# A minibinder against a GlcG/HbpS family protein

The target is a GlcG/HbpS family heme-binding protein from *Streptomyces lunaelactis*, or possibly one domain of it.

Target sequence: MSINLDTAQTMVERARARAVAIGVPMNIAVVDGGGHLLAFARMDGAILGSIDIALAKAKTSILFNGASENLWEFCKPGGPAPATEYTNGGLIPYAGGLPVHDDNDTLIGAIGISGGMPVQDGEVARIAFGKEAR

Starting binder, 85 residues: DLLEEFLRIARKIFRRTRRIMRRDRALANGEEVDEEDYEYYSDDEDDEDDEETEEDAQDPQLQYEIRSTMRFLGNMYRLIFGNQQ

Predicted structure:
Amino acid sequence: MSINLDTAQTMVERARARAVAIGVPMNIAVVDGGGHLLAFARMDGAILGSIDIALAKAKTSILFNGASENLWEFCKPGGPAPATEYTNGGLIPYAGGLPVHDDNDTLIGAIGISGGMPVQDGEVARIAFGKEAR
Amino acid sequence: DLLEEFLRIARKIFRRTRRIMRRDRALANGEEVDEEDYEYYSDDEDDEDDEETEEDAQDPQLQYEIRSTMRFLGNMYRLIFGNQQ
């Protein structure tokens, strides 16, 4: 089943709530199964440069069907797929991007979070996805 | 050897995934965590300490993230090795 706008907006709201709770203004992007933007929020005070980073984290996750942080070990200097992050118009190999799957493990979308430390961005993404449901 | 490097990276990513999800589980259980113990990009030598526990096997969020990691690694394997013809 494809991710729809209502689900994407629920994820954005969960991400916002967690970012507020930890005091870090963030950019929050949700893309559909084709990687097209479905929902986005920029919290007041979020770093403008992290707008495109949040989008690119979601793109990274949808294109590689995995957490954006997983790409680093492959694309870093000396890794087995160096400079991969410069492809596809730019990928972000750091925490904050997560794929979204349905109950049949079908990739249906992705979320990208940026604005804090990598560990904070990653946590917000996991909270937005729903810990107990996924 | 490229295959050995891939497998080393795979083990590292699985270790990171388990550590992150154990942190989330600890926080959900009301435990305090030392964030320094859960550094995202550590290259340390603790590979032997990061095996799946019984609690991990019964943690549906952790198991979801393990499956997601396996799918990602399968894609990377095909990217690196499957186009050598």

The site has a largely nonpolar region, formed by target F64, L71, F74 and P80 and bordered by E69, N70 and E73. It also takes in a target helix bearing V119, E123, R126 and F129, and a strand running from L98 to H101. The binder meets it with helix 1, helix 3 and a loop.

All structures here are computed, and every verdict on binding comes from a prediction rather than a measurement. Each candidate adds mutations to the incumbent, the best design so far. Mutations are always in the binder.

## I13V and F72I

Binder I13, in helix 1, rests against target N70. Binder F72, in helix 3, lies across target F64, G66, N70 and F74. Adding I13V and F72I should make binding weaker.

V13 still touches target N70, but I72 no longer reaches target F74. The shorter, branched side chain probably covers this surface less well than a ring, although I13V may contribute to the loss.

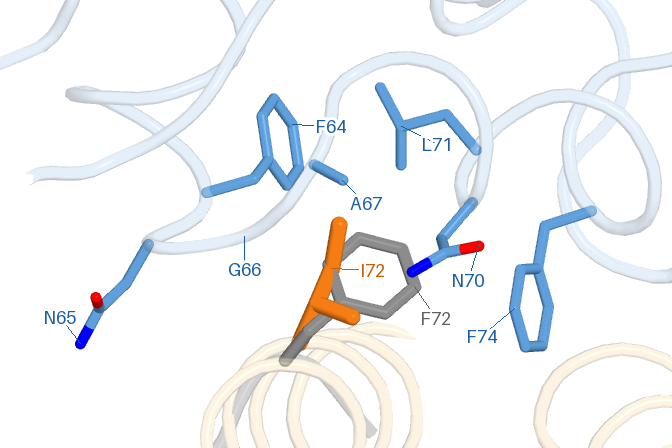
F72I near target F64, G66, N70 and F74, with the old side chain in gray, the new one in orange and target residues in blue. The close-ups each come from a single predicted structure, whose polar contacts are dashed; the discussion ignores those that don't recur across predictions.

## I9H and F72V

Binder I9, in helix 1, nestles against target E73, F74 and P80, and F72 shares target F74 with it. The likely result of I9H with F72V is a large loss in affinity.

The model cannot place this candidate with confidence, so its contacts are unknown. Making one neighbor of target F74 more polar while shrinking another may undermine the nonpolar core.

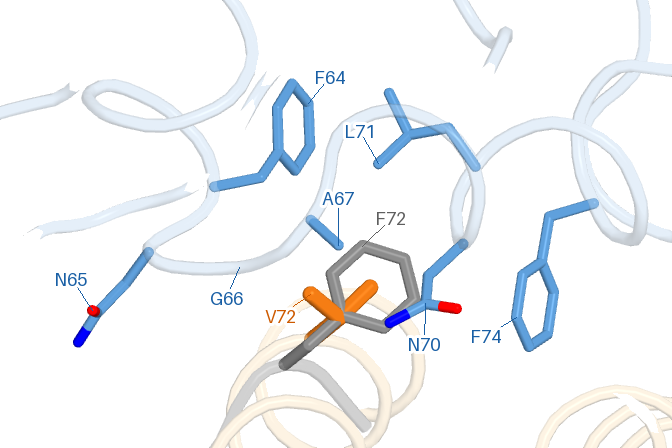
F72V near target F64, G66, N70 and F74.

## I20F and E65R

Binder I20, in helix 1, touches target R126, while E65, in helix 3, only grazes target L98. Against the incumbent, the candidate with I20F and E65R wins on predicted affinity.

F20 settles on target V119, and R65 lies along target L98 and F129. Arginine forms no salt bridge here, so its long stem may serve as a packing surface. Either mutation could be responsible for the gain, and both are carried forward.

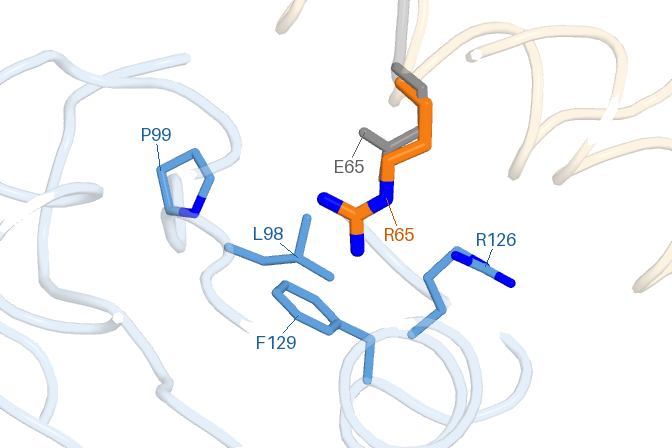
E65R near target L98, P99, R126 and F129.

## I13K and R16Y

In helix 1, I13 touches target N70, and R16 hydrogen-bonds to the backbone of target E69 while forming a salt bridge with target E73. After I13K and R16Y, the modelled interface is plausibly less stable.

K13 takes over the backbone bond and touches target N70 and E73, but Y16 finds no lasting partner. The missing salt bridge at this acidic edge is a likely cost.

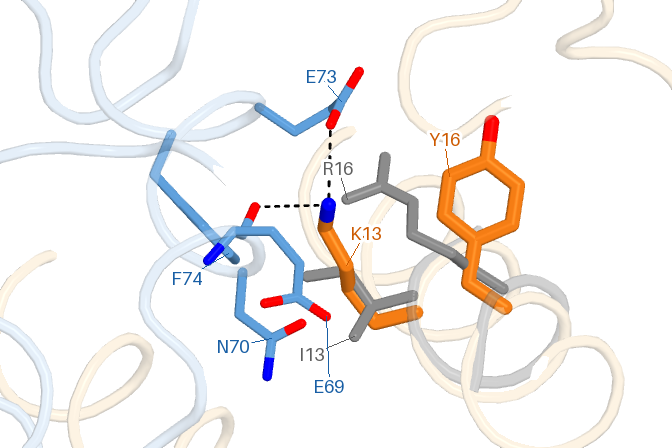
I13K and R16Y near target E69, N70, E73 and F74.

## R23L and I80V

Binder R23, in helix 1, pairs with target E123, though it also sits near the positive target R126. Binder I80, in helix 3, touches target F74 and P80. In the model, R23L with I80V seems unfavorable to binding.

L23 makes no persistent contact, and V80 keeps only target P80. Losing a salt bridge and some nonpolar coverage apparently outweighs any relief from charge repulsion.

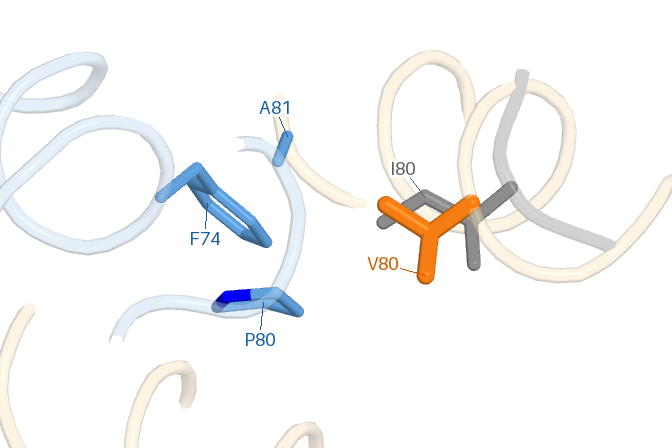
I80V near target F74, P80 and A81.

## R16F and F72L

Binder R16 holds target E69 and E73, and F72 spans target F64, G66, N70 and F74. If you make R16F and F72L, predicted binding goes down.

F16 loses the arginine's partners. L72 keeps target G66 and N70 but reaches neither target phenylalanine, which suggests that hydrophobicity at position 72 is insufficient without the right size and shape. The two costs cannot be separated.

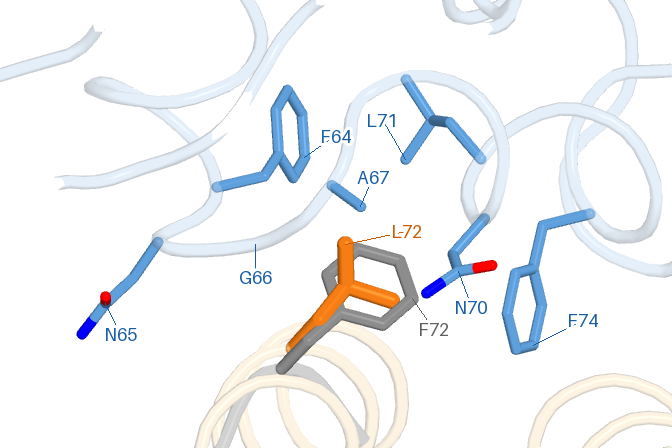
F72L near target F64, G66, N70 and F74.

## Q61N and Y64F

Binder Q61 hydrogen-bonds to the backbone of target K131 and touches target A133. Its helix 3 neighbor Y64 bonds to target P99 and H101 and rests on target H101, A133 and R134. Adding Q61N and Y64F should leave binding about the same.

N61 adds a bond to the backbone of target A133. Binder F64, lacking the hydroxyl, keeps only the packing against target A133 and R134. The tyrosine's bonds may be worth little, or N61 may compensate. Neither mutation is kept.

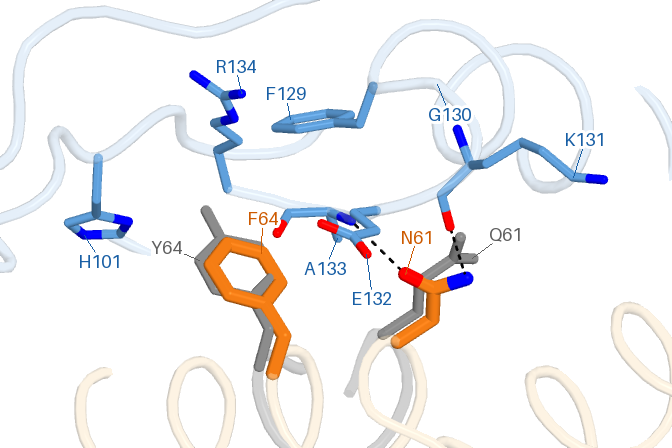
Q61N and Y64F near target H101, K131, A133 and R134.

## E5S and R65I

Binder E5, in helix 1, touches target P80, and R65 lies on target L98 and F129. E5S with R65I probably means a loss in affinity.

S5 falls out of contact, and I65 touches target R126 in place of the arginine's partners. Reach may matter more than hydrophobicity at position 65, though the lost contact at position 5 could also count.

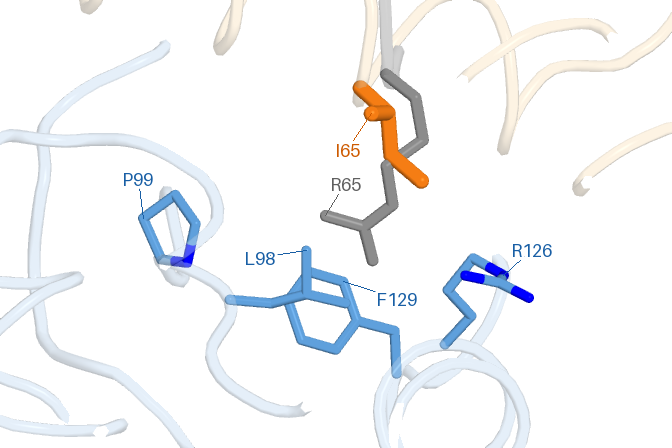
R65I near target L98, P99, R126 and F129.

## Y41V and I80P

Binder Y41, in the loop, rests among target W72, Y94 and P118 and bonds to the backbone of target A95. Binder I80 covers target F74 and P80. Against the incumbent, the candidate with Y41V and I80P loses on predicted affinity.

Neither new residue holds on to the target, and binder F6 also leaves target F74. Valine probably lacks the tyrosine's reach, while proline, with no backbone NH, may disturb the end of helix 3.

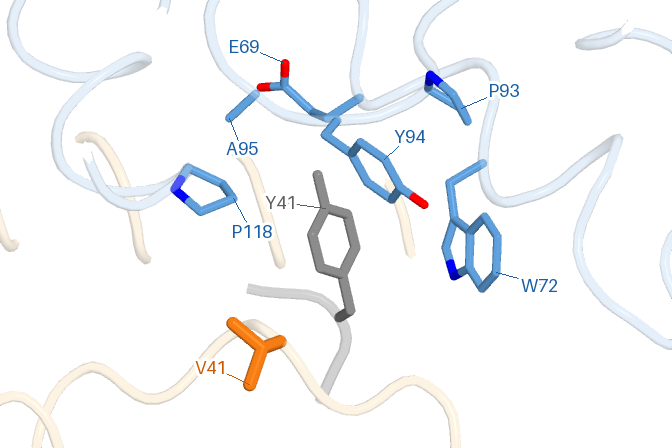
Y41V near target W72, Y94, A95 and P118.

## I13Q and R71K

Binder I13 touches target N70. Binder R71, in helix 3, touches target N65 and forms a salt bridge with target D105. With I13Q and R71K, the modelled interface is plausibly as stable as before.

Q13 hydrogen-bonds to target N70, while K71 preserves the salt bridge and also touches target H101. Each replacement appears able to do its predecessor's job, but the incumbent stays.

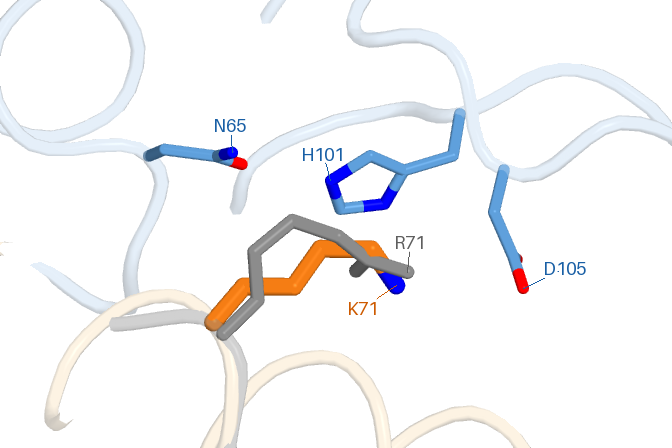
R71K near target N65, H101 and D105.

## L2Q and D24E

At opposite ends of helix 1, L2 touches target P80 and D24 forms a salt bridge with target R126. L2Q with D24E appears unfavorable to predicted binding.

Q2 loses the contact, while E24 gives up the bridge and sits near the negative target E123. Binder F20 also leaves target V119. The longer acid may be harder to position between these opposite target charges, but L2Q could explain part of the loss.

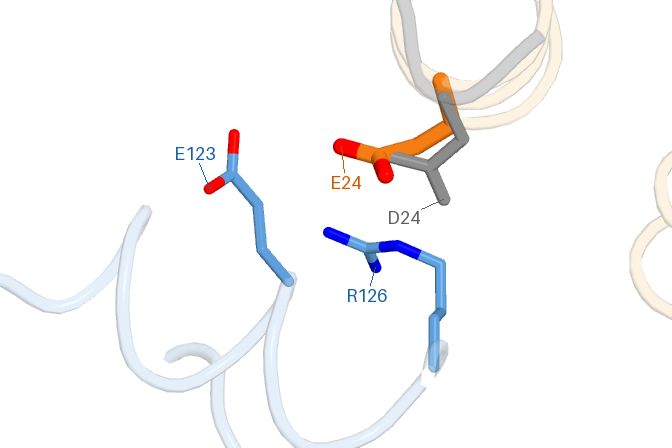
D24E near target E123 and R126.

## Y38E and R65E

Binder Y38, in the loop, brushes target V119, and R65 rests on target L98 and F129. If you make Y38E and R65E, computed binding goes down.

E38 has no stable partner. Binder E65 gains a salt bridge with target R126 but loses the arginine's packing, and F20 shifts from target V119 to R126. This partial reversion supports a role for R65, although Y38E prevents a clean test.

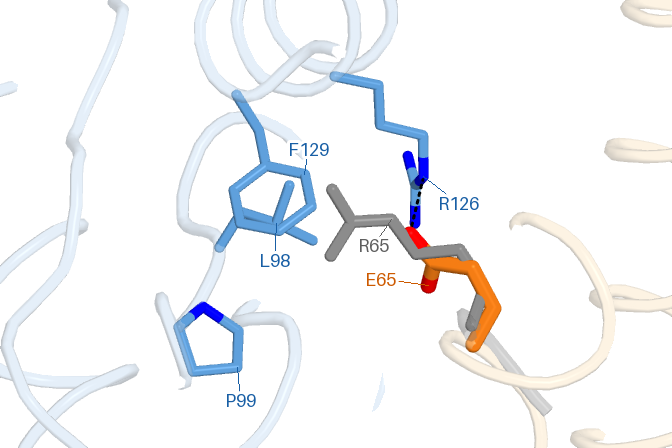
R65E near target L98, P99, R126 and F129.

## R23V and F72T

Binder R23 pairs with target E123, and F72 covers target F64, G66, N70 and F74. Adding R23V and F72T should make binding much weaker.

V23 loses the salt bridge, and T72 touches only target N70. The earlier candidate that removed R23 suffered less, which points toward the small, polar threonine as a major cost without isolating it.

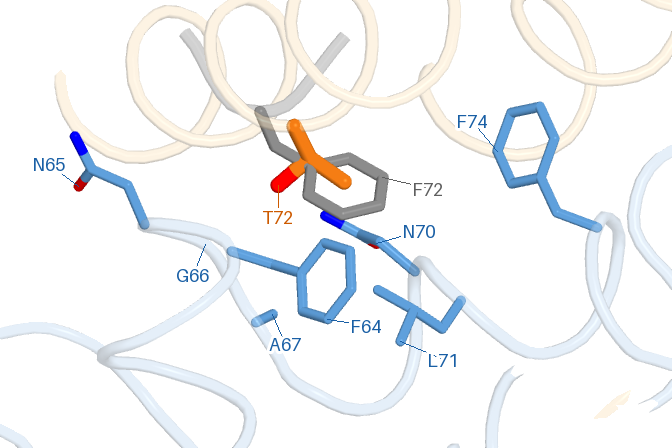
F72T near target F64, G66, N70 and F74.

## E39P and T69S

Binder E39, in the loop, has no regular target partner, and T69, in helix 3, just grazes target N70. E39P with T69S probably brings a gain in affinity.

P39 stays clear of the target, and S69 still only grazes target N70. Elsewhere, binder R16 gains packing on target E69 and Q61 on target K131, while Y40 and Y41 lose some contacts. Proline may stiffen the loop, but the contacts do not explain the gain. Both mutations are carried forward.

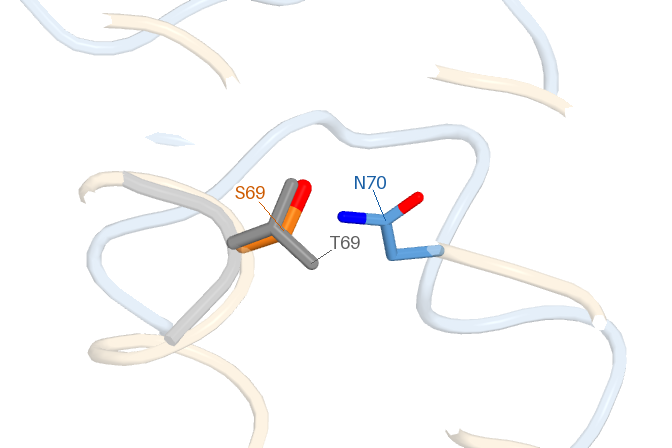
T69S near target N70.

## F20E and D24E

Binder F20 rests on target V119, and D24 pairs with target R126. Against the incumbent, the candidate with F20E and D24E loses on predicted affinity.

Both glutamates form salt bridges with target R126, so glutamate at position 24 can keep that pairing. E20, however, leaves target V119 and approaches the negative target E69. Lost packing and charge repulsion probably outweigh the added bridge.

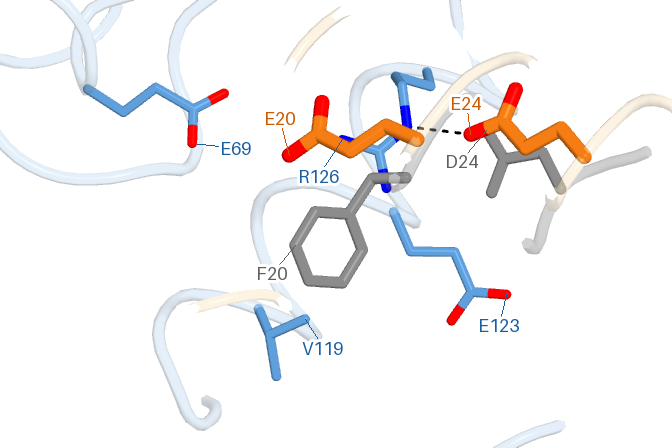
F20E and D24E near target E69, V119, E123 and R126.

## M21L and Y77S

Binder M21, in helix 1, lightly touches target R126, and Y77, in helix 3, has no persistent target contact. After M21L and Y77S, the modelled interface is plausibly about as stable as before.

L21 sits more firmly against target R126, S77 remains out of contact, and binder Y64 loses its packing on target H101. These changes may be minor or may cancel, and neither mutation is kept.

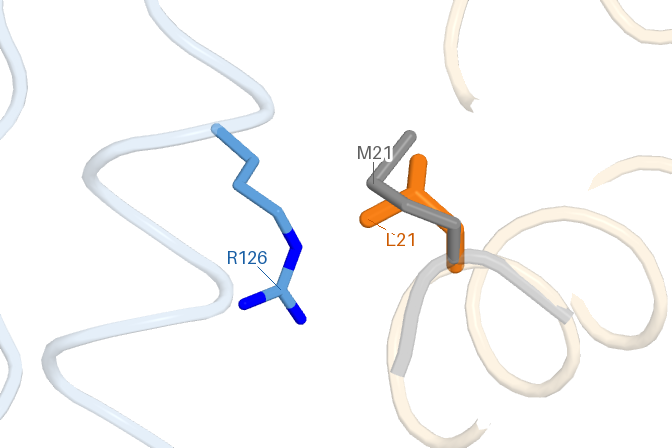
M21L near target R126.

## D1S and L7E

Neither D1, at the binder's N terminus, nor L7, in helix 1, keeps contact with the target. D1S with L7E seems inconsequential for predicted binding.

Neither replacement engages the target, which probably explains the tie. The incumbent stands.

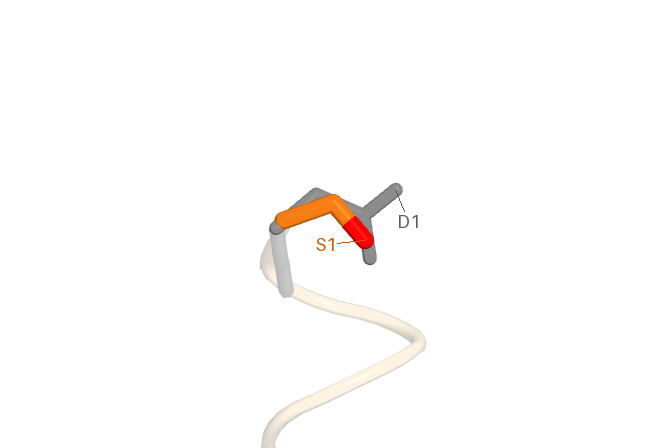
D1S, with no target residue close enough to be drawn.

## The resulting design

The best design carries I20F, E39P, E65R and T69S. It is predicted to bind better than the starting binder, through a confidently modelled interface.

Final binder: DLLEEFLRIARKIFRRTRRFMRRDRALANGEEVDEEDYPYYSDDEDDEDDEETEEDAQDPQLQYRIRSSMRFLGNMYRLIFGNQQ

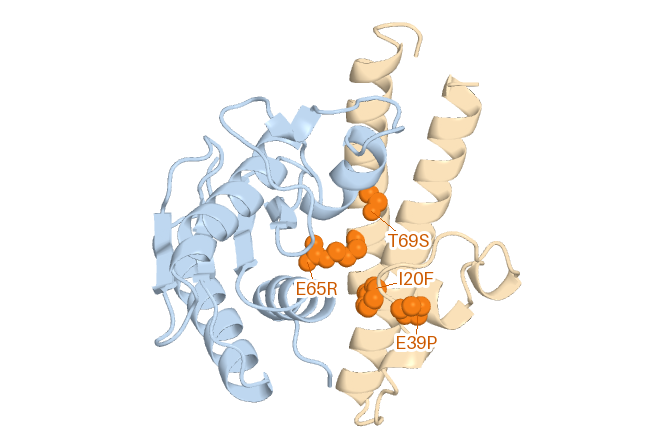
The final complex, with the target in pale blue, the binder in pale orange and side chains that differ from the start as orange spheres.

## What this target wants

Because the mutations come in pairs, preferences at single positions are inferences. The predictions favor a well-filled nonpolar core around target F64, F74 and P80. Binder F72 appears central, since every candidate with a smaller residue there fares worse. Binder I9 and I80 also seem worth keeping, alongside F6, L73 and M76, which line the core but are untested.

Around the core, the predictions favor side chains with reach: phenylalanine at binder position 20 for target V119, and arginine at 65 for target L98 and F129. They favor matched charges too, with binder R16 facing target E69 and E73, R23 facing target E123, D24 facing target R126, and arginine or lysine at 71 facing target D105. Binder P39 and S69 are favored as a pair, for unclear reasons.

The predictions argue against shrinking core side chains or making them polar, replacing R16 or R23 with uncharged residues, and placing proline at binder position 80. They also discourage acids at binder positions 20 and 65, where a new salt bridge with target R126 comes at the expense of packing.